The target was a CUB domain of the Drosophila melanogaster cubilin homolog: CGGSFHSPEGVIASPSRDLLLIHEEGKQLQECVYTIELEKGSTIDLTSEYLQIPTLRNGSCSQRNHLMLEEMDAFGLDGEEKIVDTLMLCGMEAKHLISETNKIVFRYRFLDGIPAENQGFRLKYTSL

The starting design was an 83-residue minibinder: GYNMSKYVDEEELLEILDTQKEDRLEIMVEPDKGIDLEEFGREFAEFMERLSPRVKSAEFLKLRESGKFVFFDFNLNLNPIPQ

A model of the two together, with the target as the first chain:
Amino acid sequence: CGGSFHSPEGVIASPSRDLLLIHEEGKQLQECVYTIELEKGSTIDLTSEYLQIPTLRNGSCSQRNHLMLEEMDAFGLDGEEKIVDTLMLCGMEAKHLISETNKIVFRYRFLDGIPAENQGFRLKYTSL
Amino acid sequence: GYNMSKYVDEEELLEILDTQKEDRLEIMVEPDKGIDLEEFGREFAEFMERLSPRVKSAEFLKLRESGKFVFFDFNLNLNPIPQ
């Protein structure tokens, strides 16, 4: 699961439950990593088409089941790649985000086992 | 000290600790502004020792900040999972 995305527009989506079940060897897959890396100087317009990830009772995101977004900057002070912002997504709230950089790393974590069929995400992105 | 239940769901954390198999644990929190993060990390380690009998000791190793979130990395010395 996961992948690298370089097209100026596209869709990032959680894997199907059937796909996750096929990869089990007595150990469950616990995280999928997606990377959007566009042309230098570009930024990323991100819109959730679908988000359904369980929350804790108080509405906050679980340590064990969430979609984490790490915005990366390859032009940091020392020239090395670093994380400039991190957001956690969960629940069903629609999101529209615009990055300040050309690169976002997404980490979909599901430590409580394979997500239910109706859980997951689908995010559309375009280059700006 | 800090009231750690303000920053983490204790029921969730206890379940994490009770089922934890690896020695390394990462915990993400959104602390209030102005908090001494190094002190918070050390106190969080002690908090986990008090919260769960599975934790013989916990050592705060390092932190990283990303936006409003802080990720704390711990090394745990765990008792075996009880029967």

The site joined a loop of the target to a neighbouring stretch of its strands. On the loop side, binder Asp9 rested against target Leu56, while Glu12 and Ile16 of the binder's first helix covered target Leu56, Ser62, Gln63 and Arg64. From the binder's first strand, Glu26 formed a salt bridge with target Arg109, and Met28 reached target Gln63 and Met88. Along the target's strands, binder Ser66 hydrogen-bonded to target Thr86, and binder Phe69 and Phe71 lay over target Met68, Thr86, Leu87 and Met88. The binder's own Arg64 paired with target Glu70.

All structures and binding outcomes here were predicted by computer, and none was measured. Every change was made in the binder, starting from the best design so far.

Trial 1 put tyrosine in place of Glu12, and the predicted effect was strongly unfavorable for binding. The glutamate had fitted against target Leu56, Ser62 and Gln63, hydrogen-bonding to Ser62 and to the backbone of Gln63. The variant could not be placed reliably on the target. A bulky ring probably could not reproduce the carboxylate's polar fit to this loop.

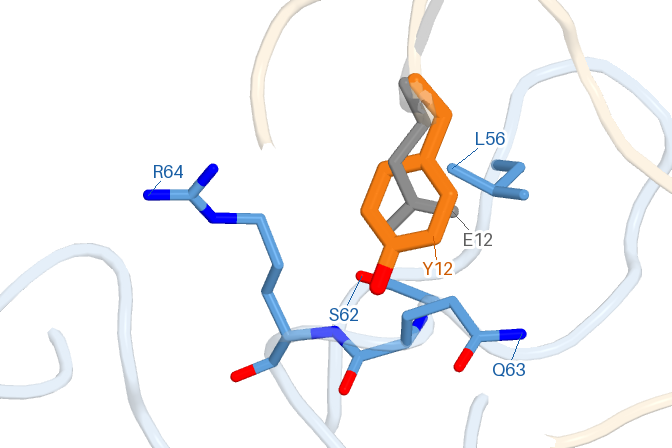
Tyrosine (orange) in place of Glu12 (gray), overlaid on the earlier pose, with target Leu56, Ser62, Gln63 and Arg64 in blue. Here and below, any dashes link polar atoms that lie close in one sampled model; the discussion ignores those that don't recur across predictions.

In trial 2, isoleucine in place of Arg24 made a predicted binder about equivalent to the starting design. Neither side chain at this first-strand position kept steady contact with the target. The salt bridge from binder Arg64 to target Glu70 disappeared without evident cost, suggesting that it contributed little. The change was not kept.

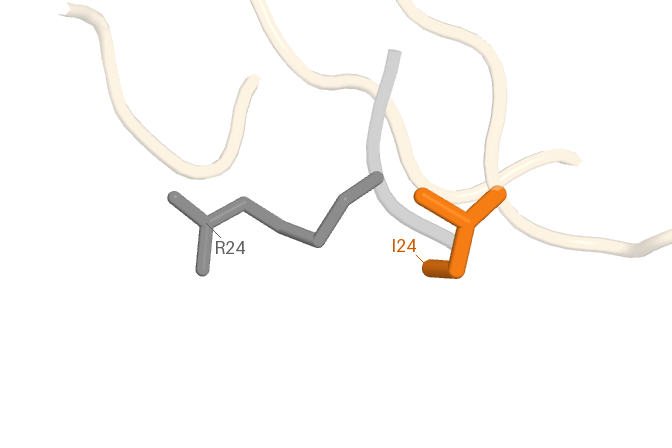
Isoleucine in place of Arg24, with no target residue near enough to be drawn.

Should the binder carry valine in place of Gly67, as in trial 3, its affinity was expected to fall steeply. This loop glycine had only grazed target Val84, Asp85 and Thr86, and the variant had no dependable bound arrangement. Glycine allows tight turns and close backbone approach, either of which a branched side chain may have prevented.

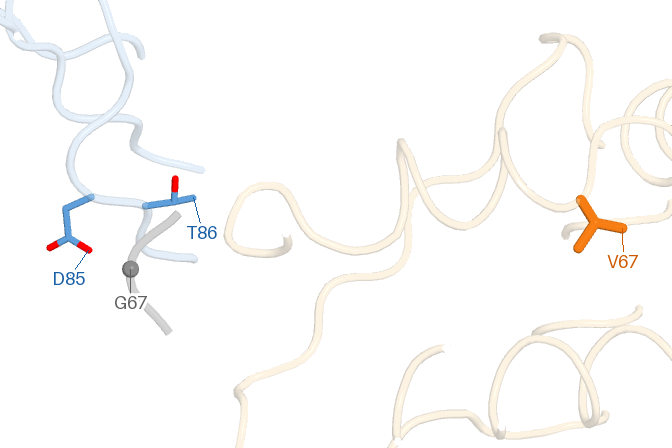
Valine in place of Gly67, overlaid on the earlier pose beside target Asp85 and Thr86.

When trial 4 introduced leucine in place of Ser66, predicted binding declined. The serine, on the binder's second strand, had hydrogen-bonded to both the side chain and the backbone of target Thr86. With leucine the docking became uncertain, plausibly because a larger side chain without a hydroxyl did not suit this close polar contact.

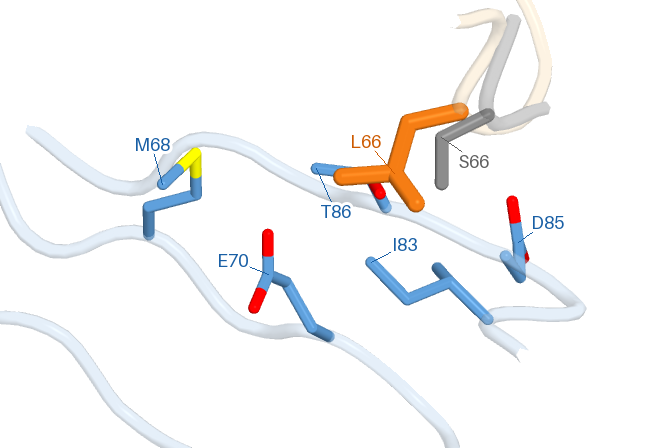
Leucine in place of Ser66, overlaid on the earlier pose near target Met68, Glu70 and Thr86.

Trial 5 compared arginine in place of Glu65, together with aspartate in place of Asn77, against the starting design, and the computed outcome was positive for binding. Neither position, on the second and third strands respectively, touched the target steadily before or after. Elsewhere, the backbone of binder Gly67 gained a hydrogen bond to target Thr86, and binder Arg64 lost its salt bridge to target Glu70. The binder may have settled better against the target's strand, but neither change could be credited alone. Both were carried forward in the new best design so far.

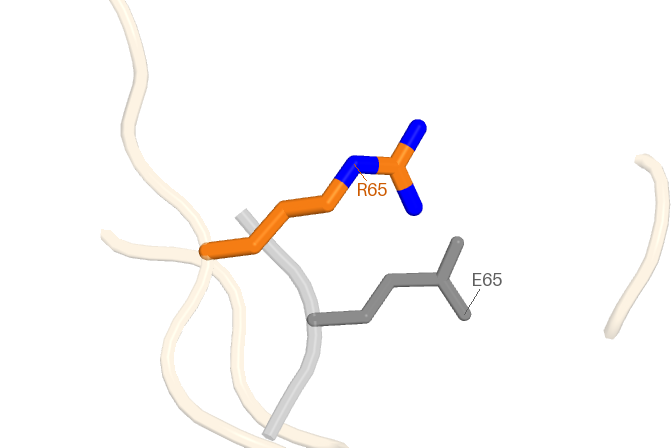
Arginine in place of Glu65, with no target residue close enough to appear.

Trial 6 combined tyrosine in place of Glu12 with tyrosine in place of Ser66, and the modelled effect was very unfavorable for binding. Glu12 had held the target's loop, while Ser66 by now hydrogen-bonded to target Glu70 as well as Thr86. No credible complex emerged with rings at these polar positions. Tyrosine at position 12 had already been damaging alone, so the second tyrosine's share was unclear.

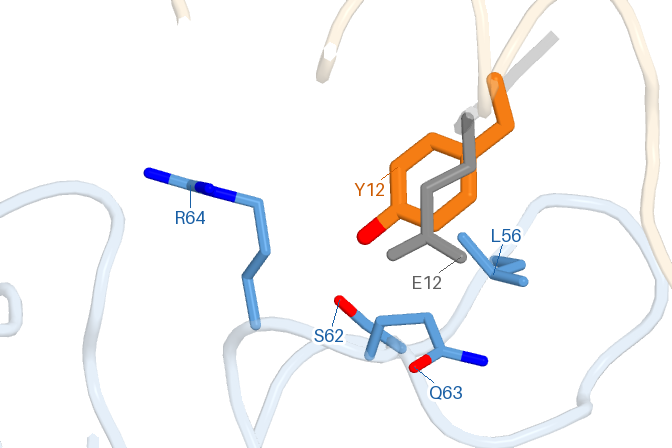
Tyrosine in place of Glu12, set on the earlier pose with target Leu56, Ser62, Gln63 and Arg64.

Relative to the best design so far, proline in place of Phe71 made a far poorer predicted binder in trial 7. The phenylalanine had extended from the third strand onto target Met68, a favorable pairing of an aromatic ring with methionine. Proline removed the ring and also lacks the backbone NH used in strand pairing, so lost packing or a distorted strand could explain why the variant found no clear position.

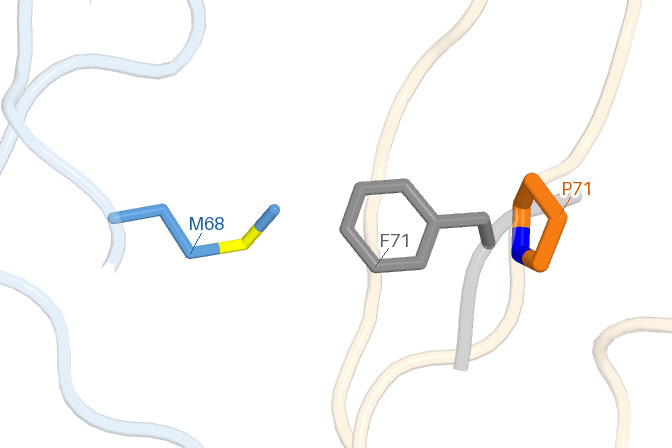
Proline in place of Phe71, set on the earlier pose beside target Met68.

With arginine in place of Glu12 and phenylalanine in place of Arg65, the binder of trial 8 was expected to lose much of its affinity. Binder Arg65 had made no lasting target contact, whereas Glu12 had accepted hydrogen bonds from the target's loop. Arginine's side chain is a donor of opposite charge, making position 12 the likelier cause of the unresolved docking, although the changes were not separated.

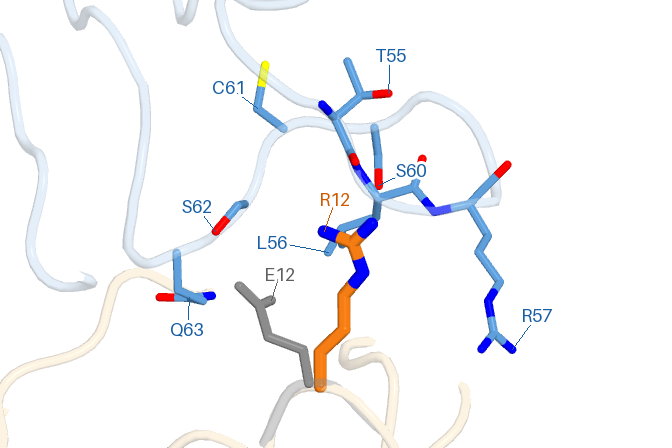
Arginine in place of Glu12, set on the earlier pose among target residues including Leu56, Arg57, Ser62 and Gln63.

When trial 9 introduced lysine in place of Glu12 and tyrosine in place of the binder's Arg64, computed binding declined sharply. That second-strand arginine no longer had a steady partner on the target. Lysine could not accept a hydrogen bond from the backbone of target Gln63 as glutamate had, which may have unseated the helix, but the new complex was too uncertain to show this or to clear the tyrosine.

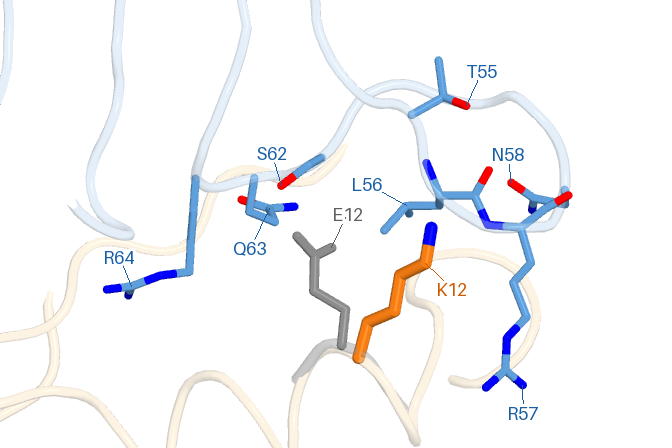
Lysine in place of Glu12, overlaid on the earlier pose near target Leu56, Arg57, Ser62 and Gln63.

Trial 10 set glutamate in place of Ile16 against the best design so far, and the computed outcome was strongly negative for binding. The isoleucine, a helical turn from Glu12, had leaned on target Gln63 and Arg64. A salt bridge to that arginine might have seemed possible, yet no reliable pose formed. The position probably needed nonpolar packing against the carbon stems of those polar side chains.

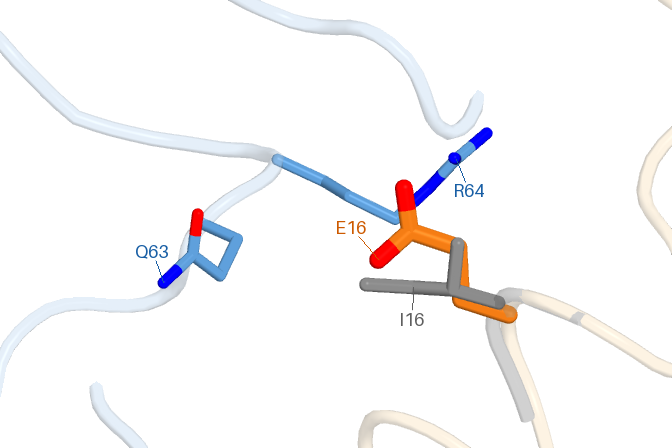
Glutamate in place of Ile16, overlaid on the earlier pose with target Gln63 and Arg64.

Trial 11 paired leucine in place of Lys68 with arginine in place of Phe69, and the predicted effect was highly unfavorable for binding. The loop lysine had merely brushed target Thr86, but the third-strand phenylalanine had covered target Thr86 and Met88. The variant's placement was doubtful. Putting a charge on that largely nonpolar surface seemed the more probable cause, though the leucine may have contributed.

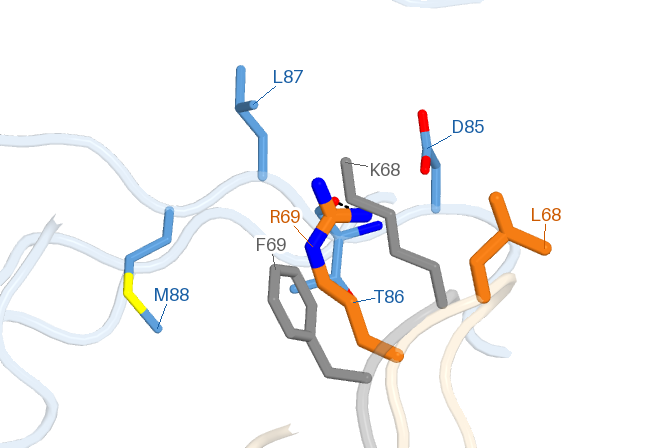
Arginine in place of Phe69 and leucine in place of Lys68, with target Asp85, Thr86, Leu87 and Met88.

Relative to the best design so far, threonine in place of Met28 with arginine in place of Phe69 gave a much poorer predicted binder in trial 12. Both original side chains had pressed against target Met88, and the backbone of binder Met28 had hydrogen-bonded to target Gln63. A short polar residue and a charged one presumably stripped Met88 of its hydrophobic cover, and no convincing interface remained.

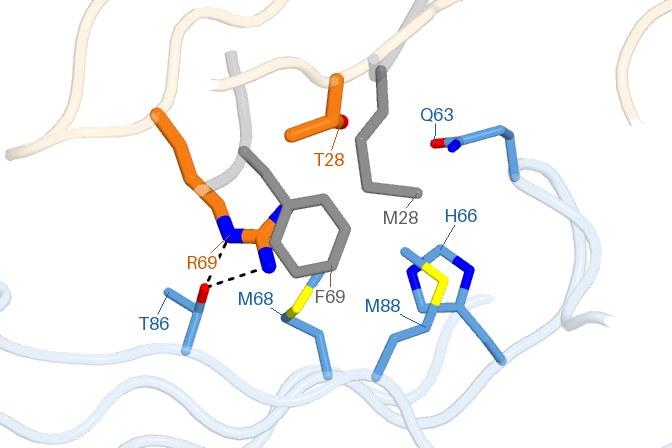
Arginine in place of Phe69 and threonine in place of Met28, with target Gln63, His66, Met68, Thr86 and Met88.

Should the binder carry histidine in place of Ile27, as in trial 13, its affinity was predicted to drop greatly. This first-strand isoleucine had hardly touched target Gln63, so the contacts did not explain the loss of a defined pose. Isoleucine favors strands and may have been supporting the binder's own fold.

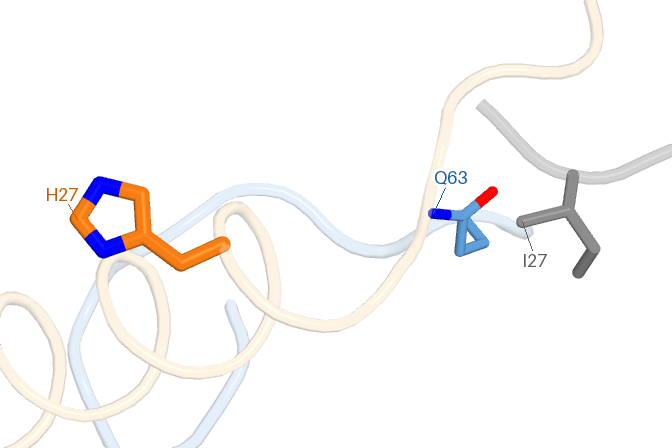
Histidine in place of Ile27, set on the earlier pose beside target Gln63.

When trial 14 brought in lysine in place of Glu12 and alanine in place of Ser66, modelled binding declined severely. The lysine reversed the charge facing target Ser62 and Gln63, while the alanine removed the hydroxyl that had bonded to target Glu70 and Thr86. Losing polar contacts on both sides of the site could account for the unsettled docking, in unknown proportions.

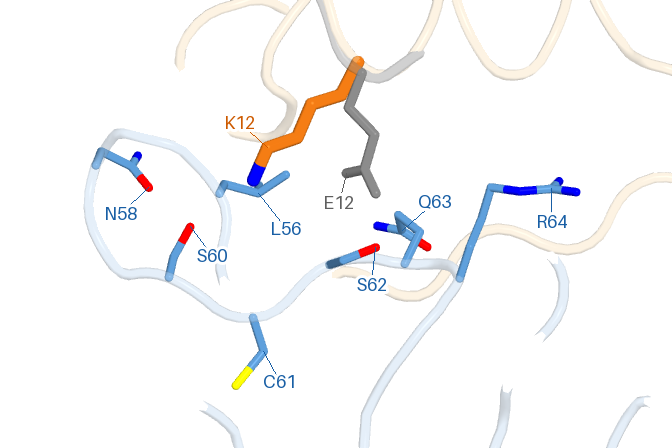
Lysine in place of Glu12, set on the earlier pose among target residues including Leu56, Cys61, Ser62 and Gln63.

Trial 15 compared glutamine in place of Glu12 with the best design so far, and the computed outcome was heavily negative for binding. Glutamine has nearly the shape of the glutamate that had nestled against target Leu56, Ser62 and Gln63, and it can still form hydrogen bonds, yet it gave no trustworthy complex. This suggested that the charged carboxylate itself mattered, perhaps as a stronger acceptor for the target's backbone.

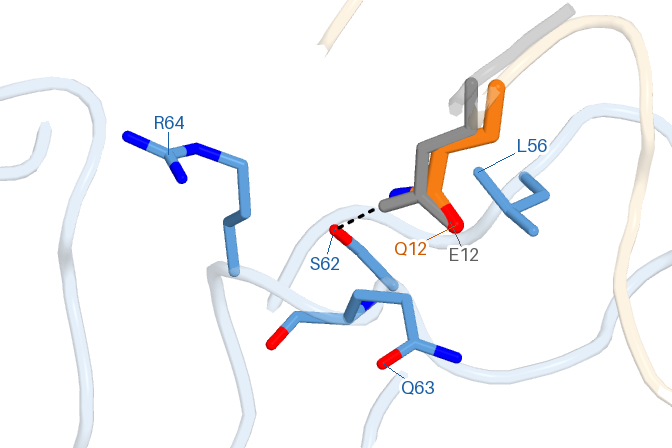
Glutamine in place of Glu12, with target Leu56, Ser62, Gln63 and Arg64.

Trial 16 used methionine in place of both Glu12 and Phe71, with a predicted effect that was very unfavorable for binding. The first change removed the carboxylate from the target's loop, and the second exchanged the flat ring on target Met68 for a flexible chain. Either loss might have left the binder without a definite seat, as each position had already proved sensitive alone.

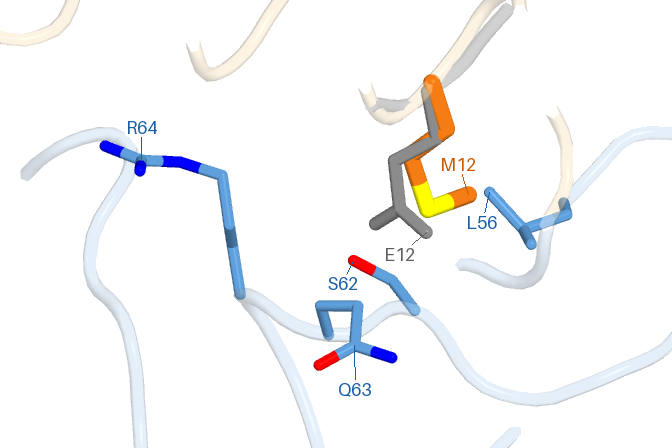
Methionine in place of Glu12, overlaid on the earlier pose with target Leu56, Ser62, Gln63 and Arg64.

In trial 17, arginine in place of Asp9 and tyrosine in place of Glu26 made a far poorer predicted binder than the best design so far. The loop aspartate had touched target Leu56, and the glutamate had paired with target Arg109. The variant could not be docked with confidence. Losing the salt bridge was a reasonable explanation, but so was adding a long, positive side chain beside the target's loop.

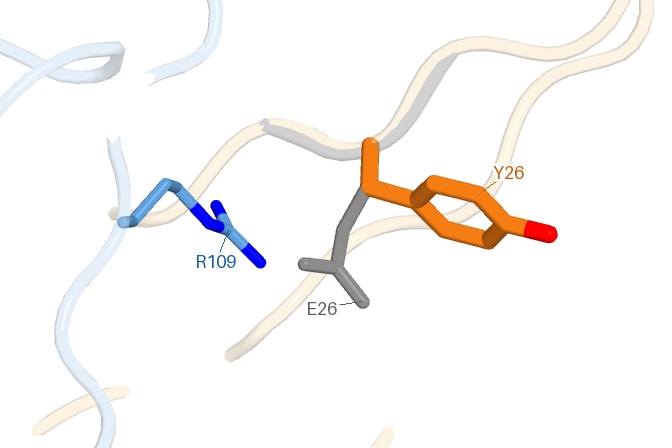
Tyrosine in place of Glu26, overlaid on the earlier pose beside target Arg109.

With tyrosine in place of Met28 and serine in place of the binder's Arg64, affinity in trial 18 was expected to fall a long way. The methionine had lain against target Met88 and bonded through its backbone to target Gln63, while the arginine had no steady contact. Without a reliable structure, it remained open whether the ring, its hydroxyl or the serine was responsible.

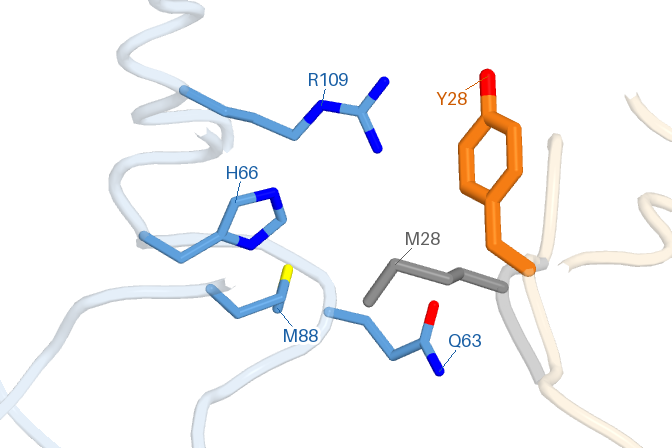
Tyrosine in place of Met28, set on the earlier pose with target Gln63, His66, Met88 and Arg109.

When trial 19 introduced phenylalanine in place of Met28, predicted binding improved greatly. The new residue retained the contact with target Met88 and the backbone hydrogen bond to target Gln63, and it now also packed against target Ser62, Gln63 and His66. Binder Ile27 settled onto target Gln63, while binder Glu12 gave up its hydrogen bond to target Ser62. The ring apparently filled the space between the target's loop and strands better than methionine had. Trial 18 therefore probably suffered from the tyrosine's hydroxyl or the accompanying serine, rather than from the ring. The change was kept.

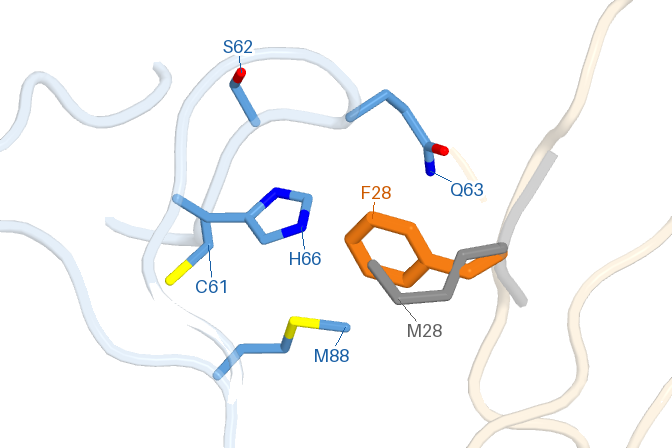
Phenylalanine in place of Met28, with target Cys61, Ser62, Gln63, His66 and Met88.

The best design overall carried phenylalanine in place of Met28, arginine in place of Glu65 and aspartate in place of Asn77. Its interface was confidently modelled, and it was predicted to bind far better than the starting design.

Its sequence was: GYNMSKYVDEEELLEILDTQKEDRLEIFVEPDKGIDLEEFGREFAEFMERLSPRVKSAEFLKLRRSGKFVFFDFNLDLNPIPQ

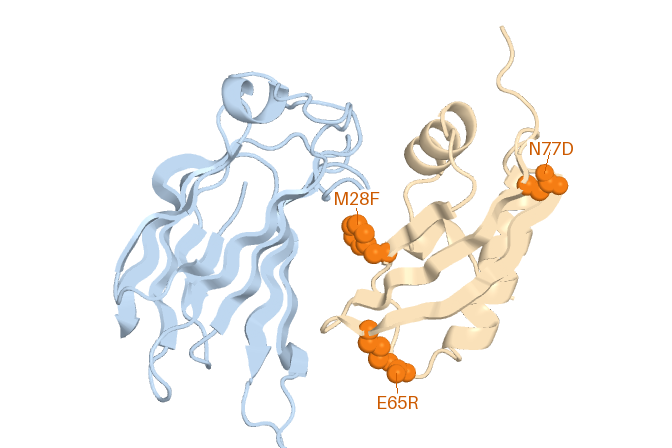
The whole final complex, with the target in pale blue, the binder in pale orange and the side chains that differed from the start as orange spheres.

The predictions favored a binder that held the target's loop and strands together. Between them, phenylalanine was the best residue tried at binder position 28, reaching target Ser62, Gln63, His66 and Met88. At the loop, they favored glutamate at binder position 12, whose bond to the backbone of target Gln63 persisted when the one to Ser62 was lost, and nonpolar isoleucines at positions 16 and 27. Along the strands, they favored small binder residues beside target Thr86, namely Ser66 with its hydroxyl and Gly67, and the ring of binder Phe71 over target Met68. Binder Phe69 on target Met88, Glu26 opposite target Arg109 and Asp9 on target Leu56 also appeared worth keeping, as did binder Arg65 and Asp77, although all of these were tested only in paired changes.

The changes to avoid, by the same predictions, were replacing binder Glu12, even with glutamine, adding bulk at positions 66 or 67, putting proline in the strand at 71, and bringing charged or polar side chains to the nonpolar positions 16 and 27, and probably to 28 and 69 as well.